# A nanobody against bacterial 7,8-dihydroneopterin aldolase

The target is 7,8-dihydroneopterin aldolase, an enzyme of bacterial folate synthesis.

Target sequence: MGVIRIHNMSFFGYHGVSQAEKEIGKRYTVDIELAYDTRKASVSDDLRDTINYEDVYRAVGELVTRNTFHLTETLAERIAQAVFETFEPVGLRVKVRKNNPPFPGNLDYIEIETTRGEI

Starting nanobody: QVQLQESGGGLVQAGGSLRLSCAASGRDSNLIIMGWFRQAPGKEREFVTAIFSNGGRTNYADSVKGRFTISRDNAKNTAYLQMNSLKPEDTAVYYCAGQFVGSGLSEDEAEYWGQGTQVTVSS

The two are predicted to dock like this:
């Protein structure tokens, strides 16, 4: 069993509950790990037997950029559900980071992690 | 901004074959899921087949299994539907459709649609 890790996929999105977040938007960064059987791909040396990371990138980008959710948890769960259904990995881990959350605190980002399957 | 262009329809006798093509063009035209629906006169549009970009994963409606084969050429952003052993009940307008995510191609989730191509199977 092997893992593909895709780090820091960056997209601009309009998620949140405040009017400013919905109108101005902000940068979200996404990490994804997909567990799958690497042995079939390593024997065949065929892209059809592996998970195409460019496709994963596009799917995540569509979900972040074309939806508007109130909660970062909702975004993370929707990414996990869609990626798991589309690519059928054995296991999946999704991390979504919302930078500069809208409150008077000193932190860089809030990160939501969710998983599917065996990872 | 993806456009789907269908081709390959026509008139064919029962038992014959046709090959449909669906070429995707435009920005970000590498659709993850592509396939066909069809609509016979007086009937609702129905799912025919779908193919995913990764691994060659395919789905077929029961009515076409064993007779139809879907394939794709990702370098050309084109899907192909080989229709063999055609029957008069296969007569319909065939619509290419595509989407980025999901467990299969669904009418409710398909983001892009072709204009349709007529397939007529005479007895």
């Amino acid at each position: 069993m092997g893992v593909i890790r895709i780090h820091n996929m960056s997209f601009f999105g309009y998620h949140g509950v405040s009017q400013a977040e919905k109108e101005i938007g902000k940068r979200y960064t996404v990490d994804i790990e997909l567990a799958y059987d690497t042995r079939k791909a390593s024997v065949s040396d065929d892209l059809r037997d592996t998970i195409n990371y460019e496709d994963v990138y596009r799917a995540v980008g569509e979900l972040v950029t074309r939806n508007t959710f109130h909660l970062t948890e909702t975004l993370a769960e929707r990414i996990a559900q869609a990626v798991f259904e589309t690519f059928e990995p054995v296991g999946l881990r999704v991390k979504v980071r919302k930078n500069n959350p809208p409150f008077p605190g000193n932190l860089d980002y809030i990160e939501i992690e969710t998983t599917r399957g065996e990872i | 901004q993806v456009q789907l262009q269908e081709s390959g329809g026509g008139l064919v006798q029962a038992g014959g074959s046709l090959r449909l093509s669906c070429a995707a063009s435009g920005r970000d035209s590498n659709l993850i899921i592509m396939g066909w629906f069809r609509q016979a006169p007086g009937k609702e549009r129905e799912f025919v087949t779908a193919i995913f970009s990764n691994g060659g994963r395919t789905n077929y409606a029961d009515s076409v299994k064993g007779r139809f084969t879907i394939s794709r050429d990702n370098a050309k952003n084109t899907a192909y539907l080989q229709m063999n052993s055609l029957k008069p009940e296969d007569t319909a307008v065939y619509y290419c459709a595509g989407q980025f995510v999901g467990s299969g191609l669904s009418e409710d989730e398909a983001e892009y649609w072709g204009q349709g191509t007529q397939v007529t199977v005479s007895s």

The binder sits on a largely helical surface. Its CDR1 residues Asn30 and Ile32 rest on target Arg58 and Asp55. From CDR2, Ser53 hydrogen-bonds to target Asp55, and Arg57 pairs with target Glu88. CDR3 reaches target Ala59, Glu62, Arg66, Ala82 and Thr86. Numbering is sequential along each chain, not by an antibody scheme.

All structures and effects on binding here are computed, not measured. Each step modifies the best design so far, called the reference.

## S53N + N54R

In CDR2, Ser53 hydrogen-bonds to target Asp55, while Asn54 grazes target Arg48, Thr86 and Phe87. The variant ranks worse. Asn53 keeps the bond, but Arg54 only skims the target from Leu47 to Asn52, apparently finding no firm partner for its charge.

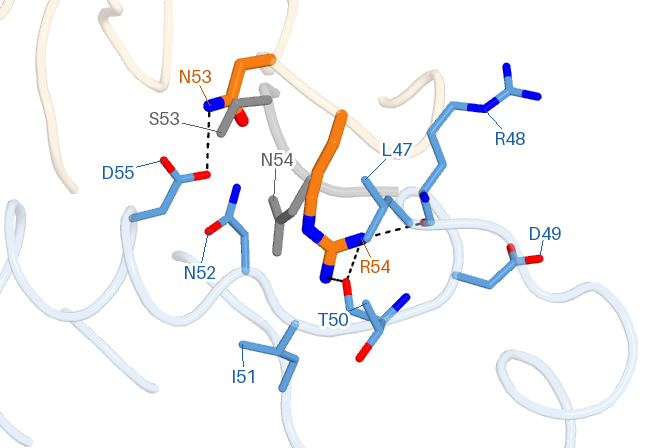
S53N + N54R near target Arg48, Asn52 and Asp55, with old side chains gray, new ones orange and target residues blue. Here and below, any dashes link polar atoms that lie close in one sampled model; the text goes by what most predictions agree on, which may be fewer bonds.

## N30D + F100R

Binder Asn30 rests on target Arg58, and Phe100 of CDR3 on target Glu62. These replacements are predicted to diminish binding sharply. No reliable pose emerges, although each new charge is opposite to that of its former neighbor. Charge matching alone seems insufficient.

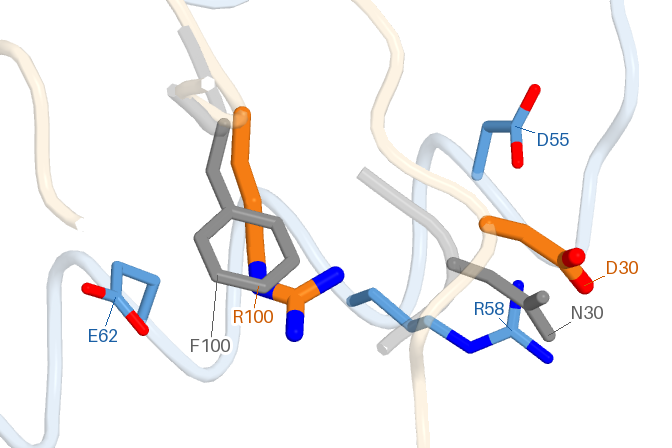
N30D + F100R with target Asp55, Arg58 and Glu62.

## V101Y + E111K

In CDR3, Val101 contacts target Ala59 and Ala82, while Glu111 lies near the like-charged target Glu62. Predicted affinity is higher, and this pair becomes part of the reference.

Tyr101 spreads over target Glu62, Leu63 and Ala82, and binder Tyr112 gains a hydrogen bond to Glu62. Lys111 only brushes target Glu62 and Arg66. Broader packing and relief of repulsion could both contribute.

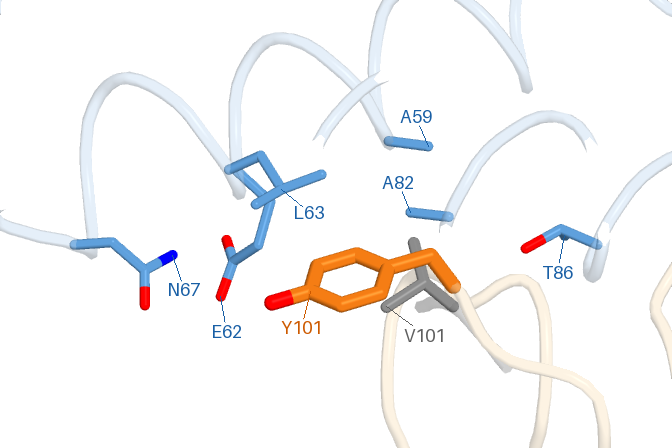
V101Y among target Ala59, Glu62, Leu63 and Ala82.

## G102R + Y112R

The backbone of binder Gly102 hydrogen-bonds to target Thr86, and Tyr112 lies against and bonds to target Glu62. The result is a large predicted loss, with no dependable pose. Arginine may not fit where glycine brings the backbone so close, though losing the tyrosine could also matter.

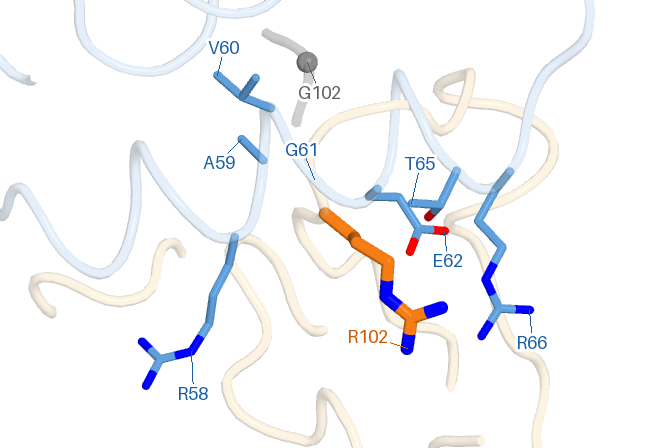
G102R, overlaid on the earlier pose, with target Arg58, Glu62 and Arg66.

## F52I + F100R

Phe52 of CDR2 makes slight contact with target Thr86, and Phe100 now lies across target Arg58 and Glu62. This combination is computed to be unfavorable.

Arg100 retains that packing and forms a salt bridge with Glu62, but Ile52 has no lasting contact, and binder Ser53 loses its bond to target Asp55. The bridge may be offset by the neighboring positive charge of Arg58 or by the disturbance in CDR2.

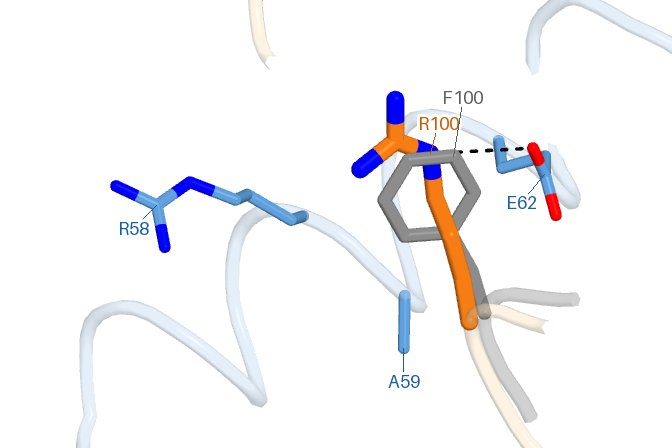
F100R beside target Arg58, Ala59 and Glu62.

## F52M + N54Y

Binder Phe52 and Asn54 touch the target only lightly, at Thr86 and Arg48 respectively. The design ranks worse than the reference.

Met52 makes no stable contact. Tyr54 packs against target Ile51, Asp55 and Phe87 and hydrogen-bonds to Asp55 and the target's Asn52 backbone, while binder Asp28 pairs with target Arg58. However, binder Asn30 leaves Arg58, Ser53 loses its bond to Asp55, and Arg57 its bond to the Thr86 backbone. The new contacts seem to come at the expense of existing ones.

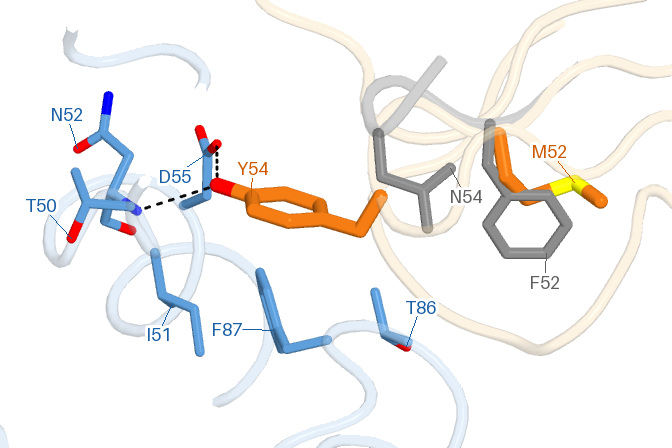
F52M + N54Y near target Ile51, Asn52, Asp55 and Phe87, with the old binder overlaid on the new pose.

## F100W + Y101M

Binder Phe100 covers target Arg58 and Glu62, while Tyr101 covers Glu62, Leu63 and Ala82. Predicted affinity is lower with these replacements.

Met101 keeps tyrosine's partners and adds target Ala59, and binder Lys111 forms a salt bridge with Glu62. Yet Trp100 and binder Asn30 both lose Arg58, and Tyr112 loses its bond to Glu62. Uncovering Arg58 is one plausible cost, and trading a rigid ring for flexible methionine is another.

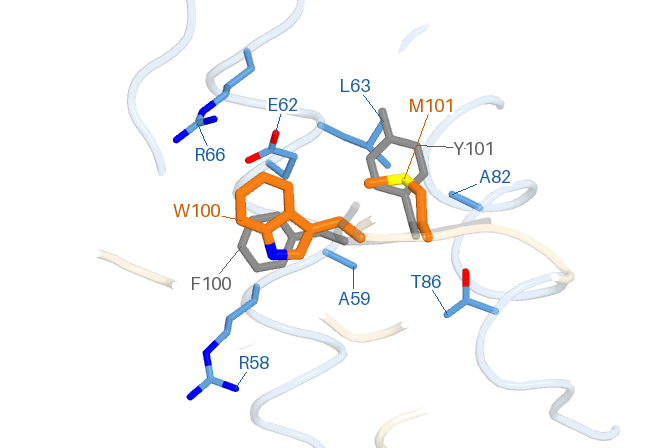
F100W + Y101M with target Arg58, Ala59, Glu62 and Leu63.

## N30R + F52L + S53Y + G102N

Binder Asn30 contacts target Arg58, Phe52 grazes Thr86, Ser53 bonds to Asp55, and Gly102 bonds to Thr86. Together the replacements rank far worse, and the complex cannot be modelled with confidence. Repulsion between Arg30 and target Arg58 or crowding at position 102 could be responsible, but neither is isolated.

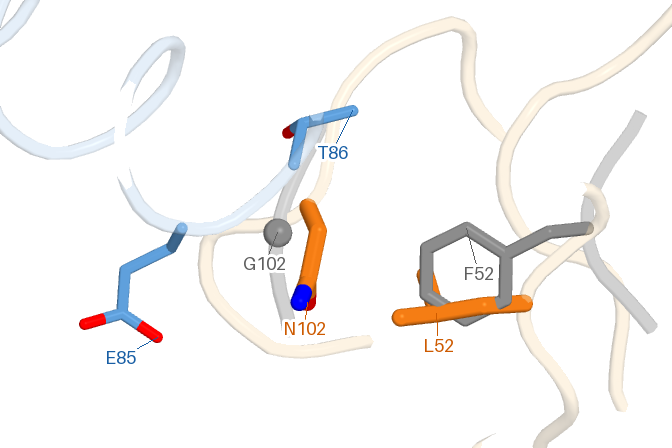
F52L + G102N near target Glu85 and Thr86.

## Y101S + G102F

Binder Tyr101 lies on target Glu62, Leu63 and Ala82, next to the backbone bond from Gly102 to target Thr86. A steep predicted loss follows, and the pose becomes uncertain. Moving the ring one position along probably strips away useful packing while putting bulk where there is little room.

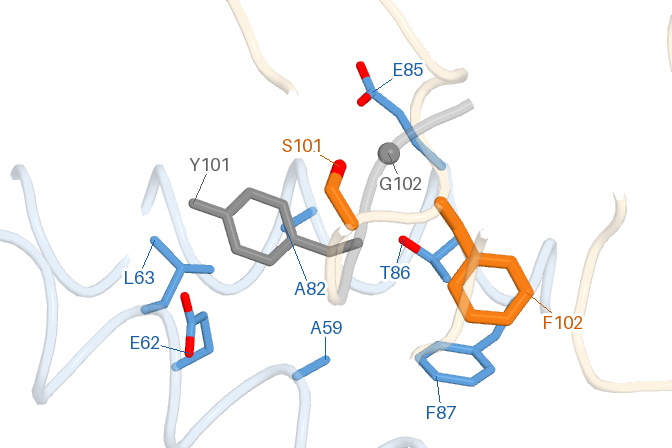
Y101S + G102F, overlaid on the earlier pose, with target Leu63, Ala82 and Thr86.

## I33T + Y101I

Ile33 of CDR1 has no regular target partner, whereas Tyr101 contacts target Glu62, Leu63 and Ala82. The pair is computed to be strongly unfavorable and yields no trustworthy pose. Isoleucine may lack tyrosine's reach, but the similar valine supports a pose in the starting design, so Thr33 may also unsettle the binder's own structure.

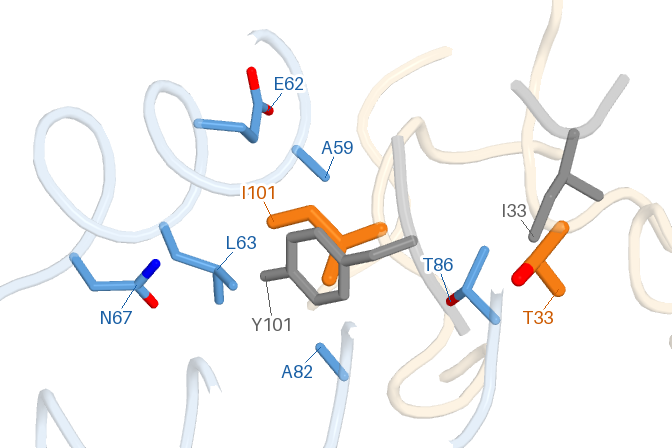
I33T + Y101I with target Ala59, Glu62, Leu63 and Ala82.

## S29A + I32F

In CDR1, Ser29 makes no persistent contact, and Ile32 rests on target Asp55. The replacements are predicted to boost binding and are carried forward.

Ala29 remains uninvolved, while Phe32 extends from Asp55 to target Thr86 and Phe87. Binder Tyr101 adds contacts with Ala59 and Thr86, and Ser103 bonds to target Glu85. The ring's wider nonpolar contact probably helps outweigh binder Arg57 losing its links to Glu88 and the Thr86 backbone.

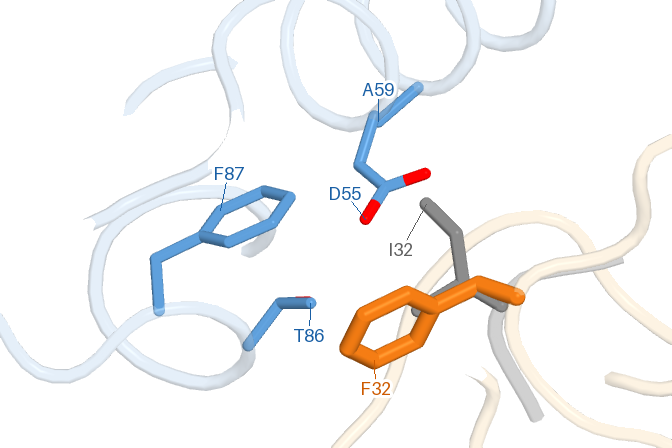
I32F among target Asp55, Ala59, Thr86 and Phe87.

## F32P + G102S

Binder Phe32 spans target Asp55, Thr86 and Phe87, and the Gly102 backbone bonds to Thr86. Predicted affinity is much lower, and no convincing pose is found. Proline removes the aromatic surface and constrains CDR1, while even serine may be too large at position 102.

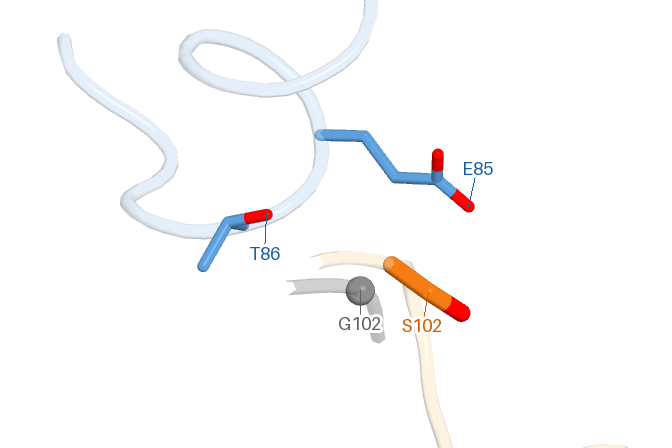
G102S, overlaid on the earlier pose, beside target Glu85 and Thr86.

## S53R + F100Y + S103T + L105K

Binder Ser53 by now only grazes target Asp55. Phe100 lies on target Arg58 and Glu62, Ser103 bonds to target Glu85, and Leu105 has no consistent partner. The set brings a predicted gain and becomes the reference.

Arg53 forms a salt bridge with Asp55, Tyr100 preserves the ring's packing, Thr103 rests on Glu85 without the hydrogen bond, and Lys105 stays uninvolved. Binder Arg57 bonds to the Glu85 and Thr86 backbone and lies against Glu88. Binder Asn30 loses Arg58, Tyr101 loses Thr86, and Tyr112 loses its bond to Glu62. The firmer CDR2 attachment is a plausible cause, though no replacement can be credited alone.

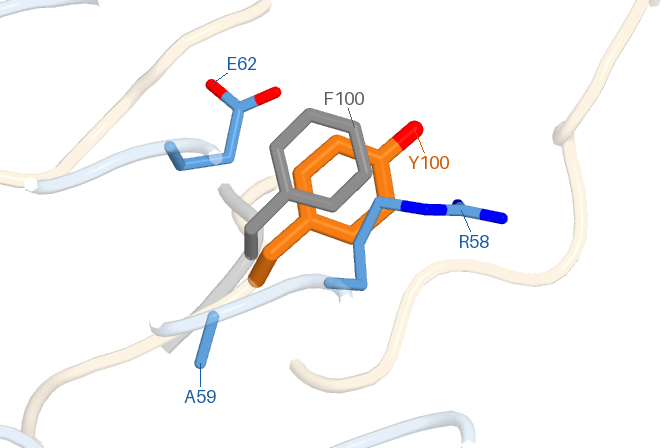
F100Y beside target Arg58, Ala59 and Glu62.

## Y100E + D108Y

Binder Tyr100 covers target Arg58 and Glu62, while Asp108, also in CDR3, brushes target Arg66. This variant ranks far worse and has no well-defined pose. Glutamate gives up the ring and may be repelled by Glu62, while Tyr108 removes a negative charge near Arg66.

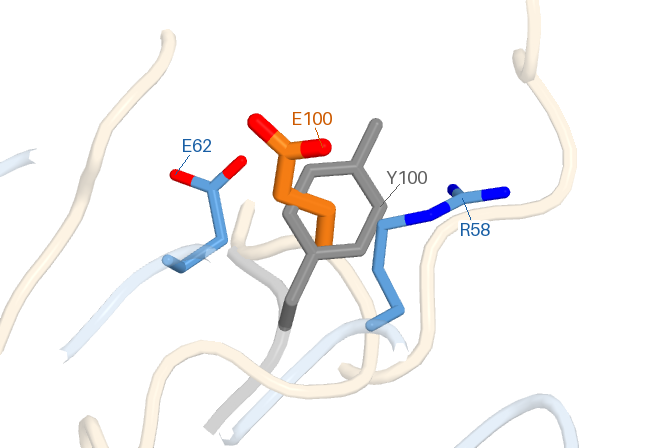
Y100E, overlaid on the earlier pose, with target Arg58 and Glu62.

## Q99G + S106D

Neither Gln99 nor Ser106 of CDR3 stays in contact with the target. Predicted binding is essentially unchanged, so the reference is retained. Binder Tyr100 gains a hydrogen bond to target Arg58, but the new residues remain out of contact, which may explain the tolerance.

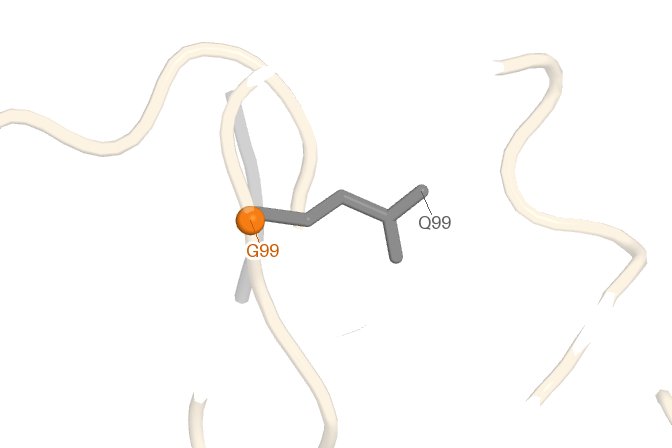
Q99G, with no target residue close enough to be drawn.

## The resulting design

The best design combines S29A + I32F + S53R + F100Y + V101Y + S103T + L105K + E111K. It ranks far better than the start, with a confidently predicted interface.

Final nanobody: QVQLQESGGGLVQAGGSLRLSCAASGRDANLFIMGWFRQAPGKEREFVTAIFRNGGRTNYADSVKGRFTISRDNAKNTAYLQMNSLKPEDTAVYYCAGQYYGTGKSEDEAKYWGQGTQVTVSS

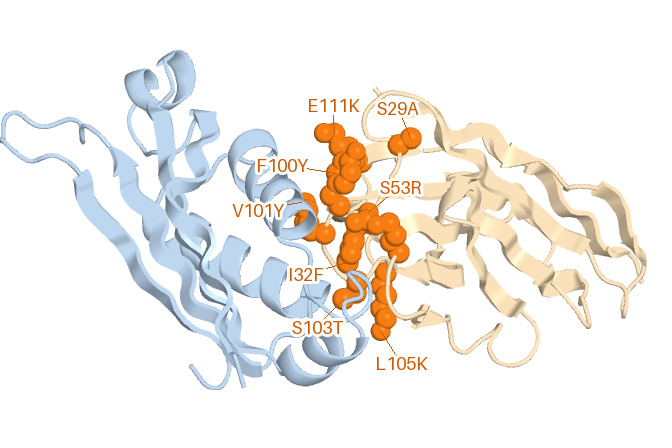
The final complex, with the target pale blue, the binder pale orange and side chains that differ from the start as orange spheres.

## What this target wants from a binder

The predictions favor aromatic rings at the center of the interface: binder Phe32 over target Asp55, Thr86 and Phe87, tyrosine or phenylalanine at 100 across Arg58 and Glu62, and Tyr101 over Ala59, Glu62, Leu63 and Ala82. They also favor Gly102, whose backbone bonds to target Thr86. Every variant replacing it ranks far worse, although each carries other changes too.

Around this center, the model favors complementary charges. Binder Asp28 pairs with target Arg58, Arg53 with Asp55, Arg57 with Glu88, and Lys111 with Glu62. The backbone of binder Ala110 bonds to target Arg66, while binder Glu109 remains near the like-charged target Glu85.

With the caveat that replacements are tested in groups, the predictions argue against a charge or tryptophan at binder position 100, giving up the rings at 32, 52 or 101, adding a side chain at 102, and bulk at 54. An added salt bridge or hydrogen bond is not enough for a predicted gain when established contacts are lost with it.